Edits to a minibinder for a bacterial nucleotidyltransferase domain-containing protein

Target sequence: MVERLRARLPELLRVLPVRLAVLFGSYAKGTYTVASDVDLLVVYAGRPREDVFAVVKKVMALRGLEPHVYSEGEYLAVKPTIDRMIEGGVVLLRDTGNDPDQEGRPPAATAPAG

Starting binder, 70 residues: PLFDPNNSRETRREILRAFRELERKAKAAGTDEEVYGYVDELDQRLDELGASARVRMRFVREFFYRALEQ

Predicted complex (target, then binder):
């Protein structure tokens, strides 16, 4: 499970600036069954977006995935509460959160005029 | 949906009661920090009711947005 999630995370990073991804719940505890959902915390940089749940489900392309998606501001506001829920989880990705405004990043290619 | 399919009817009722009670308190709160305290209390109460981490996180997210949308 971890390897499947890690294999897809680079594709997610292409469309969402993920700061933290944690596998939690039954899969992280080793208590899963074939009917168990896969609980994934995703924390992304930037302002809250209403489409992020659908984006994560689509890009991760994993049956039974239950993404729990928070903006970084939302996560930090209630960090002790969320950290309790994901306790014992497997950290799949952690960014510093101290990145400057990505000044060394090449400009994103805009789509041709469509 | 906020519930798991296997949550009992009584558990669902108790979760909703806790949510509504704390939402009323959070909407009367004078600071965001008070609201964050009610978020934490909600999670603790749902855990005591036997809600899974998945259900707790669904309700915490819903509560967070509803309580801070003044």
């Amino acid at each position: 499970m971890v390897e499947r999630l890690r294999a897809r995370l680079p594709e997610l990073l292409r469309v969402l600036p993920v700061r933290l991804a944690v596998l939690f719940g039954s899969y992280a505890k080793g208590t899963y069954t074939v009917a168990s959902d896969v609980d994934l915390l995703v924390v992304y940089a930037g302002r809250p977006r209403e489409d992020v749940f659908a984006v994560v489900k689509k890009v991760m392309a994993l049956r039974g995935l239950e993404p729990h998606v928070y903006s970084e501001g939302e996560y930090l506001a209630v960090k002790p509460t969320i950290d309790r829920m994901i306790e014992g989880g497997v950290v799949l990705l952690r960014d510093t959160g101290n990145d400057p405004d990505q000044e060394g990043r090449p400009p994103a290619a805009t789509a041709p005029a469509g | 949906p906020l519930f798991d399919p296997n949550n009992s009817r009584e558990t669902r009722r108790e979760i909703l009661r806790a949510f509504r009670e704390l939402e009323r308190k959070a909407k009367a709160a004078g600071t965001d920090e008070e609201v964050y305290g009610y978020v934490d209390e909600l999670d603790q109460r749902l855990d005591e009711l036997g809600a899974s981490a998945r259900v707790r996180m669904r309700f915490v997210r819903e509560f967070f947005y509803r309580a801070l949308e003044q």

The binder's second and third helices faced the site. On the target, this comprised a helical stretch bearing Glu74, Ala77, Val78, Thr81, Arg84 and Met85, strand residues including Asp39, Glu66, His68 and Tyr70, and the loop residues Phe24 and Asp37. All structures and binding changes here were computed by a model, not measured. Each candidate was made from, and compared with, the best design so far, called the template.

1. Arg61→Ile, in helix 3, was predicted to diminish binding sharply. The arginine had paired with the target's Glu74, lain against its Tyr70 and hydrogen-bonded to its Val69 backbone. Isoleucine can supply neither polar interaction, which may explain why the model could not place this candidate reliably.

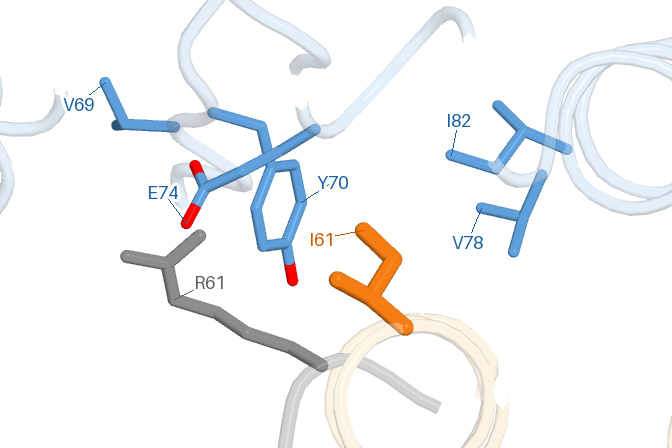
Arg61→Ile near target Val69, Tyr70 and Glu74, with the old side chain gray, the new one orange and target residues blue. Only one of the repeated predictions is pictured each time, with dashes for its possible hydrogen bonds; the discussion ignores those that don't recur across predictions.

2. Met57→Val, also in helix 3, had a strongly negative predicted effect. Methionine had nestled among the target's Phe24, His68, Tyr70 and Met85, and no dependable binding arrangement emerged with valine. A short, branched side chain probably could not span that pocket.

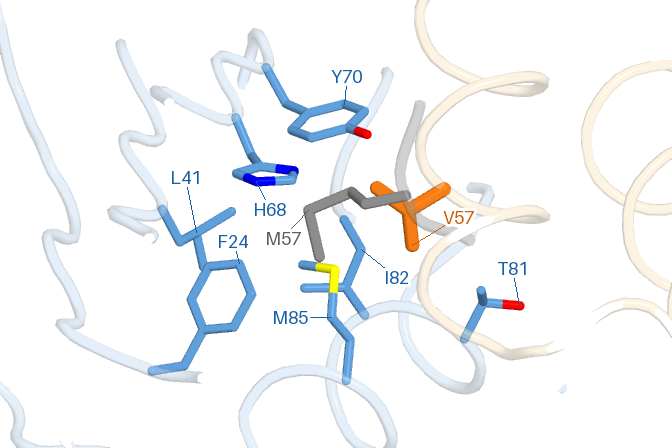
Met57→Val among target Phe24, His68, Tyr70 and Met85.

3. With Tyr36→Ser, Arg54→Lys and Arg58→Val together, the candidate was less likely to bind, by the model. Ser36 traded packing on target Ala77 and Val78 for a hydrogen bond to the Ala77 backbone. Lys54 kept a salt bridge to target Asp37 but not to Asp39, and Val58 gave up the one to Glu66. Poorer charge pairing was a plausible cause, though no edit was isolated.

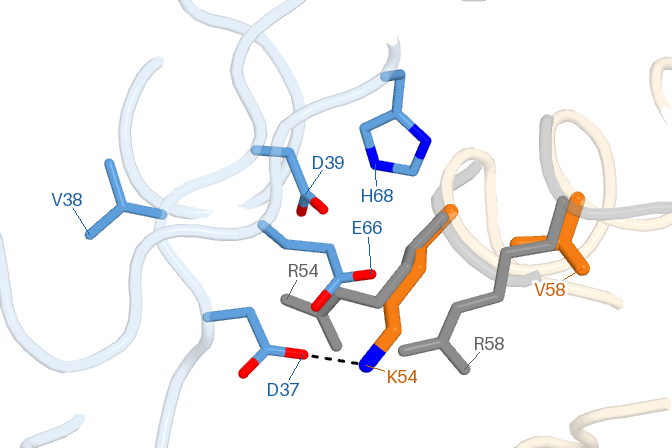
Arg54→Lys and Arg58→Val beside target Asp37, Asp39 and Glu66.

4. Val35→Ile, in helix 2, was predicted to boost binding, and this candidate became the template. Neither residue made lasting contact with the target, so the interface offered no explanation. The extra methyl group may have improved packing within the binder.

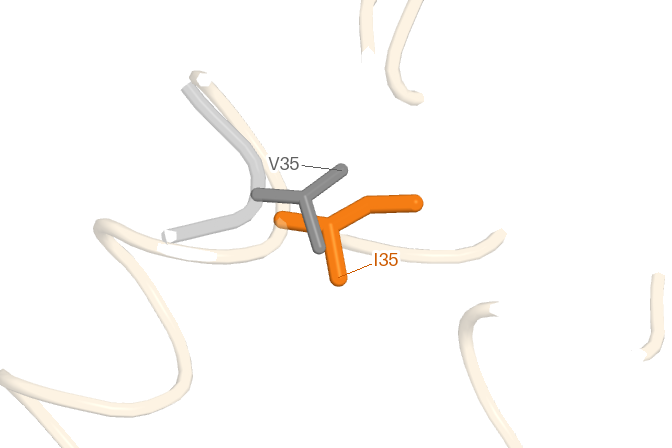
Val35→Ile, with no target residue near enough to draw.

5. Asp40→Pro, Asp43→Gln and Arg61→Tyr left the candidate far less likely to bind, by the model. Both aspartates had formed salt bridges with target Arg84, and Arg61 had hydrogen-bonded to the target's Val69 backbone. The edits removed all three charges and put a proline into helix 2. No reliable complex was obtained, and the blame could not be divided.

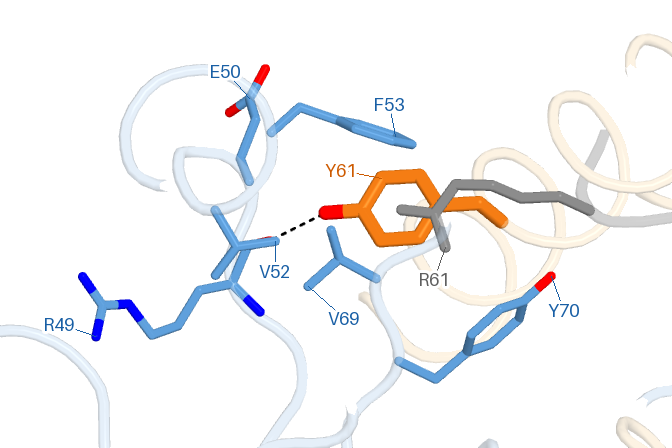
Arg61→Tyr with target Phe53, Val69 and Tyr70.

6. For Asp40→Tyr alone, the predicted effect was strongly negative. The aspartate had hydrogen-bonded to target Thr81 while pairing with Arg84, and the model found no convincing placement for the variant. A compact acid seemed to suit this spot much better than a bulky, neutral ring.

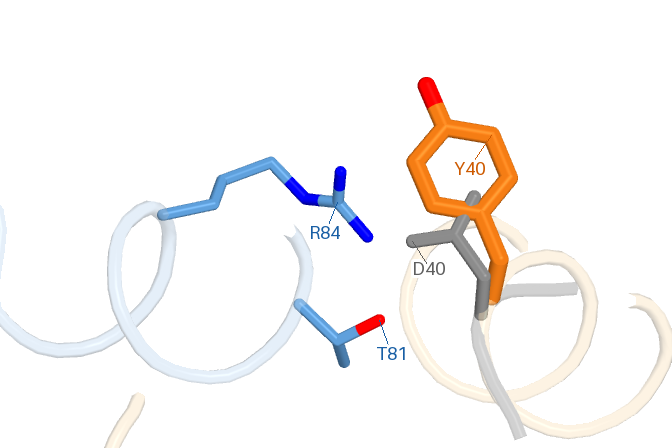
Asp40→Tyr, laid onto the template's pose, beside target Thr81 and Arg84.

7. Tyr36→Phe, Val39→Tyr and Arg54→Ser were together predicted to diminish binding greatly. Phe36 still touched target Ala77 but not Val78, and Tyr39 lay against target Val78 and Thr81. Ser54 hydrogen-bonded to target Asp39, but the salt bridge to Asp37 was gone, and the binder's Asp4 came near that same acid. Lost charge pairing or crowding by Tyr39 could have been responsible.

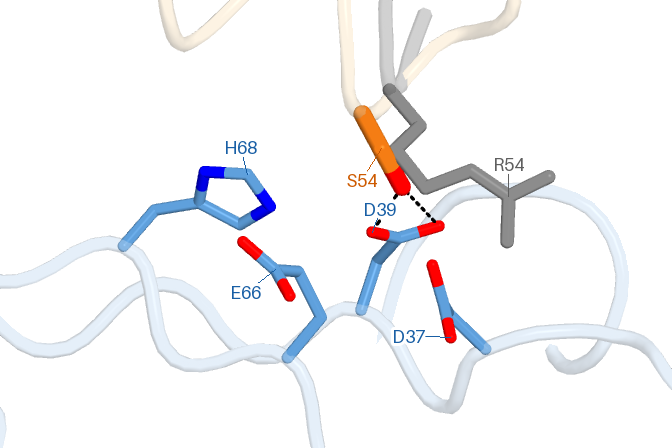
Arg54→Ser facing target Asp37, Asp39 and Glu66.

8. Ala18→Asp, in helix 1, made binding much less likely, by the model. The position had no persistent target contact before or after, leaving the result unexplained by the interface. Aspartate is a poorer helix former than alanine, and its charge may have disturbed the binder's own packing.

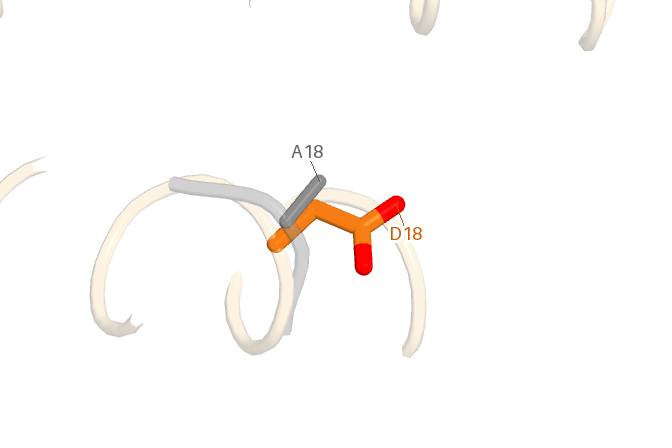
Ala18→Asp, with no target residue within drawing range.

9. The predicted effect of Glu69→Tyr, near the binder's C-terminus, was positive, and the edit entered the template. The glutamate had made no stable target contact, whereas tyrosine rested against the target's Glu74 and hydrogen-bonded to it. This apparently outweighed two lost hydrogen bonds, from binder Tyr65 to target Glu74 and from binder Arg61 to the target's Val69 backbone.

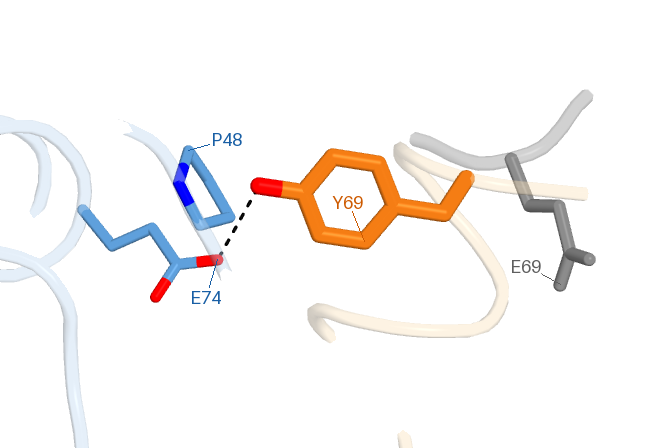
Glu69→Tyr near target Pro48 and Glu74.

10. Val60→Tyr, in helix 3, was predicted to diminish binding severely. Valine had sat against the target's Met85, and with tyrosine the model could not settle on a complex. The space between the two proteins was probably too tight there for an aromatic ring.

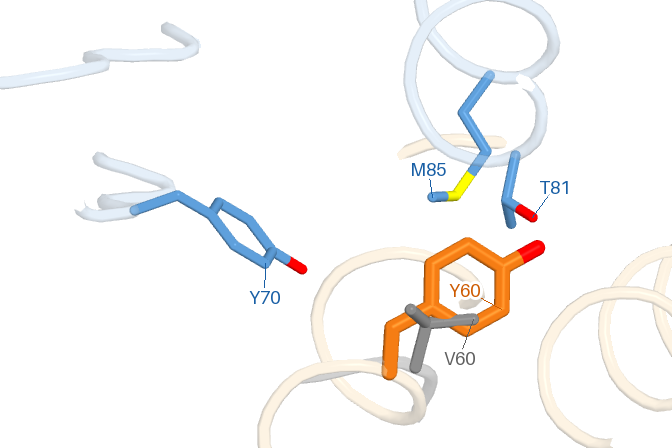
Val60→Tyr, laid onto the template's pose, with target Tyr70, Thr81 and Met85.

11. Ala53→Pro left predicted binding essentially unchanged, and the template stayed as it was. Proline touched target Phe24 as alanine had, and its position near the start of helix 3 probably made it tolerable. Binder Arg58 gained a salt bridge to target Asp37, while Arg54 lost one to Glu66.

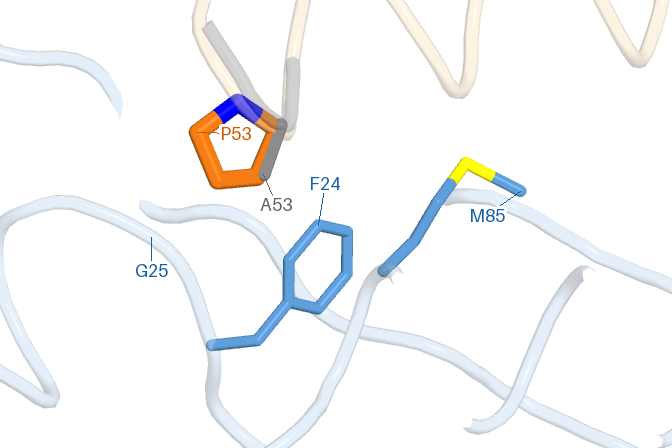
Ala53→Pro next to target Phe24, Gly25 and Met85.

12. Asp47→Arg, Ala53→Pro and Ala67→Val had a negative predicted effect in combination. The binder shifted on the target, moving position 53 from target Phe24 over to Arg84 and Met85. Binder Tyr36 and Val39 left target Val78, and Asp43 replaced Asp40 as the hydrogen-bond partner of target Thr81. Neither Arg47 nor Val67 held a target contact, and the cause of the shift was unclear.

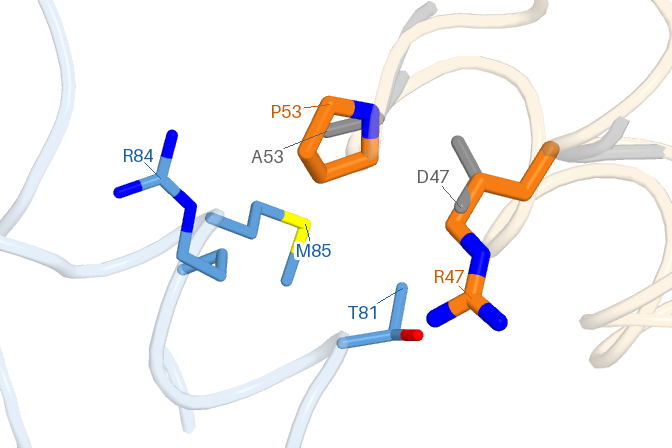
Ala53→Pro and Asp47→Arg with target Thr81, Arg84 and Met85, the old binder laid onto the new pose.

13. Pro1→Met, Met57→Phe and Val60→Ile gave a candidate less likely to bind, by the model. Phe57 kept methionine's partners and also reached target Ile82 and Ile86, but Ile60 only grazed target Met85 and Tyr70. Binder Asp40 lost a backbone hydrogen bond with target Arg84, and position 1 stayed clear of the target. The larger side chains may have fitted less snugly, though neither was tested alone.

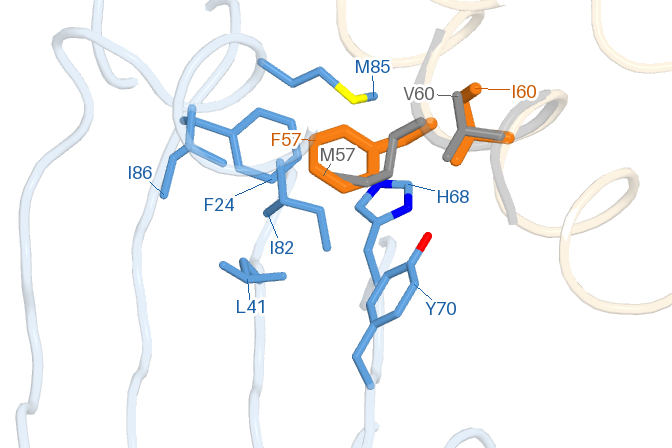
Met57→Phe and Val60→Ile among target Phe24, Tyr70, Ile82, Met85 and Ile86.

14. On its own, Asp47→Arg in helix 2 was predicted to diminish binding steeply. The aspartate had no regular target partner, and arginine merely brushed target Thr81. Further away, binder Arg54 lost its hydrogen bond to the target's Asp37 backbone and its salt bridge to Glu66. Those losses may have mattered, but the local contacts did not account for so large a drop.

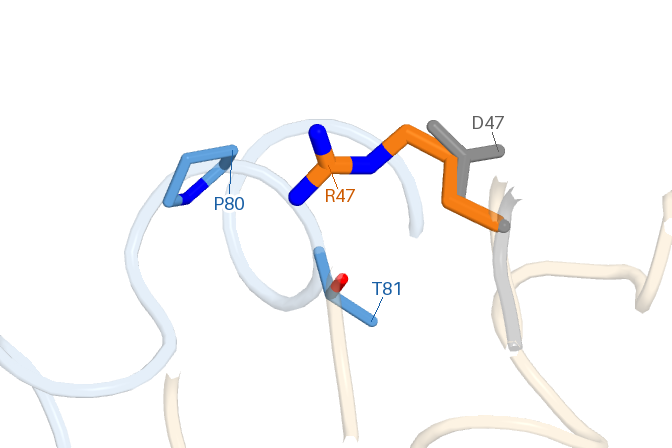
Asp47→Arg near target Pro80 and Thr81, the old binder laid onto the new pose.

15. Tyr69→Ala had a large negative predicted effect. The tyrosine's packing and hydrogen bond with target Glu74 disappeared, and alanine made no lasting contact in their place. Since alanine is also uncharged, the gain in candidate 9 probably came from tyrosine itself more than from removing the glutamate's charge.

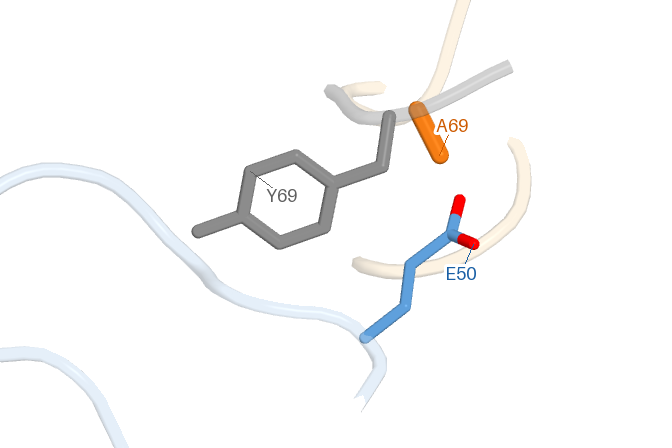
Tyr69→Ala with target Glu50, the old binder laid onto the new pose.

16. Arg58→His, in helix 3, was predicted to diminish binding. The salt bridge to target Glu66 gave way to glancing contact with Glu66 and His68. Binder Arg54 also loosened, losing its interactions with the target's Asp37 backbone and Asp39, and its packing on Glu66. Histidine, shorter and mostly neutral, seemed a poor match for this acidic patch.

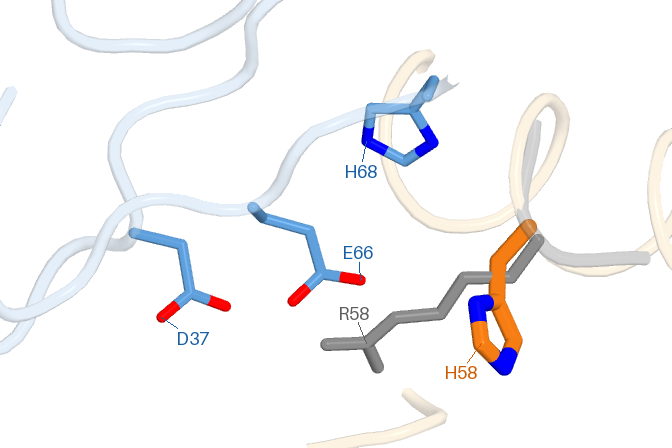
Arg58→His beside target Asp37, Glu66 and His68.

17. With Asn6→Glu, Asp47→Arg and Phe64→Leu, the candidate was more likely to bind, by the model, and all three edits passed into the template. Leu64 kept phenylalanine's contact with target Val78 and exchanged Glu74 for Tyr70, while binder Arg61 regained its hydrogen bond to the target's Val69 backbone. Glu6 stayed off the interface, and Arg47 sat near the like-charged target Arg84. Better nonpolar fit at position 64 was plausible but unproven; given candidate 14, Arg47 may simply have been tolerated in this setting.

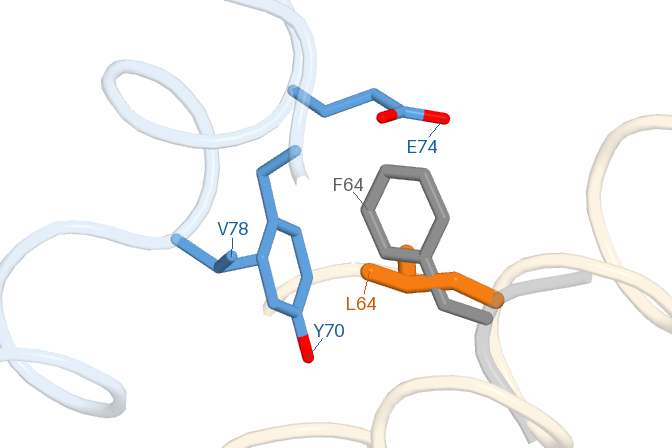
Phe64→Leu with target Tyr70, Glu74 and Val78.

18. Met57→Trp made the candidate far less likely to bind, by the model. Methionine had filled the pocket formed by target Phe24, His68, Tyr70 and Met85, and the tryptophan variant could not be positioned with any certainty. Alongside the valine and phenylalanine results, this suggested a need for a long but slender, flexible side chain.

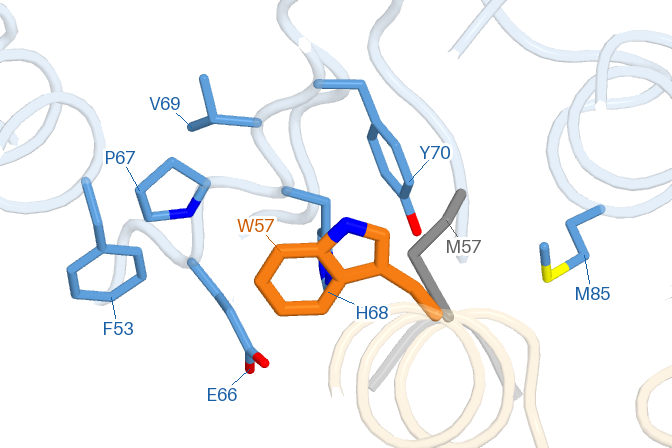
Met57→Trp, laid onto the template's pose, near target His68, Tyr70 and Met85.

19. The predicted effect of Tyr36→Phe, in helix 2, was neutral, and the edit was not kept. Phenylalanine covered target Ala77 and Val78 just as tyrosine had, suggesting that the hydroxyl was dispensable. New backbone hydrogen bonds linking binder Met57 and Arg61 with target Tyr70 brought no evident advantage.

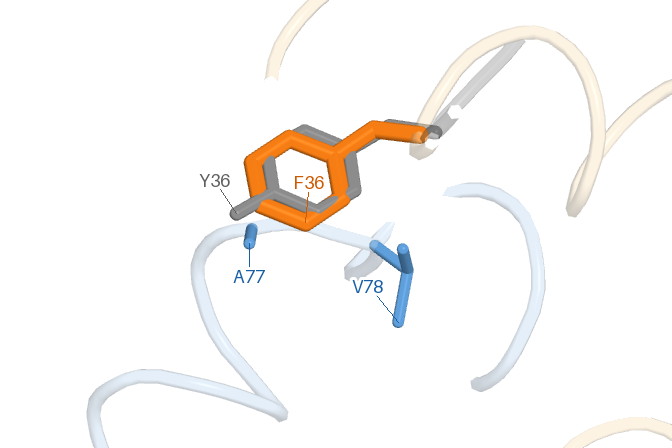
Tyr36→Phe against target Ala77 and Val78.

Candidate 17 was the best design overall, carrying Asn6→Glu, Val35→Ile, Asp47→Arg, Phe64→Leu and Glu69→Tyr. Its interface was modelled with confidence, and it was predicted to bind far better than the starting binder.

Final sequence: PLFDPENSRETRREILRAFRELERKAKAAGTDEEIYGYVDELDQRLRELGASARVRMRFVREFLYRALYQ

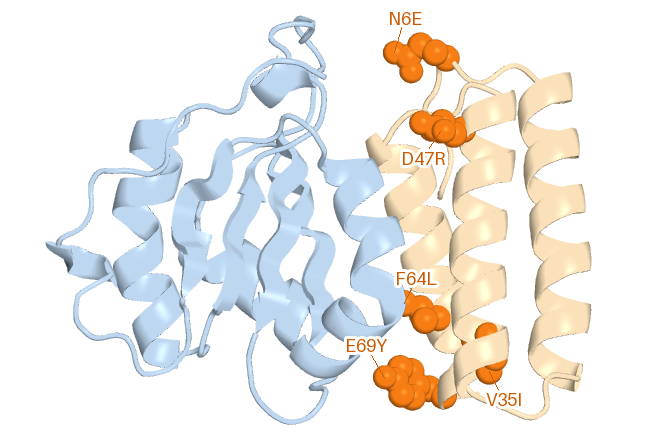
The final complex, with the target pale blue, the binder pale orange and side chains that differ from the start as orange spheres.

For this target, the predictions favored a closely fitted nonpolar center: methionine at binder position 57 among target Phe24, His68, Tyr70 and Met85, and a small valine at 60 against Met85. Target Val78 was covered by binder Val39, an aromatic ring at 36 and leucine at 64, although leucine was never tested alone.

Around that center, the model favored matched charges. Binder Arg54 and Arg58 served the target's acidic Asp37, Asp39 and Glu66, while binder Asp40, accompanied by Asp43, met target Thr81 and Arg84. Target Glu74 took both a salt bridge from binder Arg61 and a hydrogen bond from binder Tyr69. Away from the interface, isoleucine was preferred to valine at binder position 35.

The predictions argued against removing the binder's charges at 40, 58 or 61, shrinking or enlarging Met57, placing a bulky ring at 60, trimming Tyr69, and putting aspartate at 18. They also gave no support to arginine at 47 on its own, despite its presence in the best design.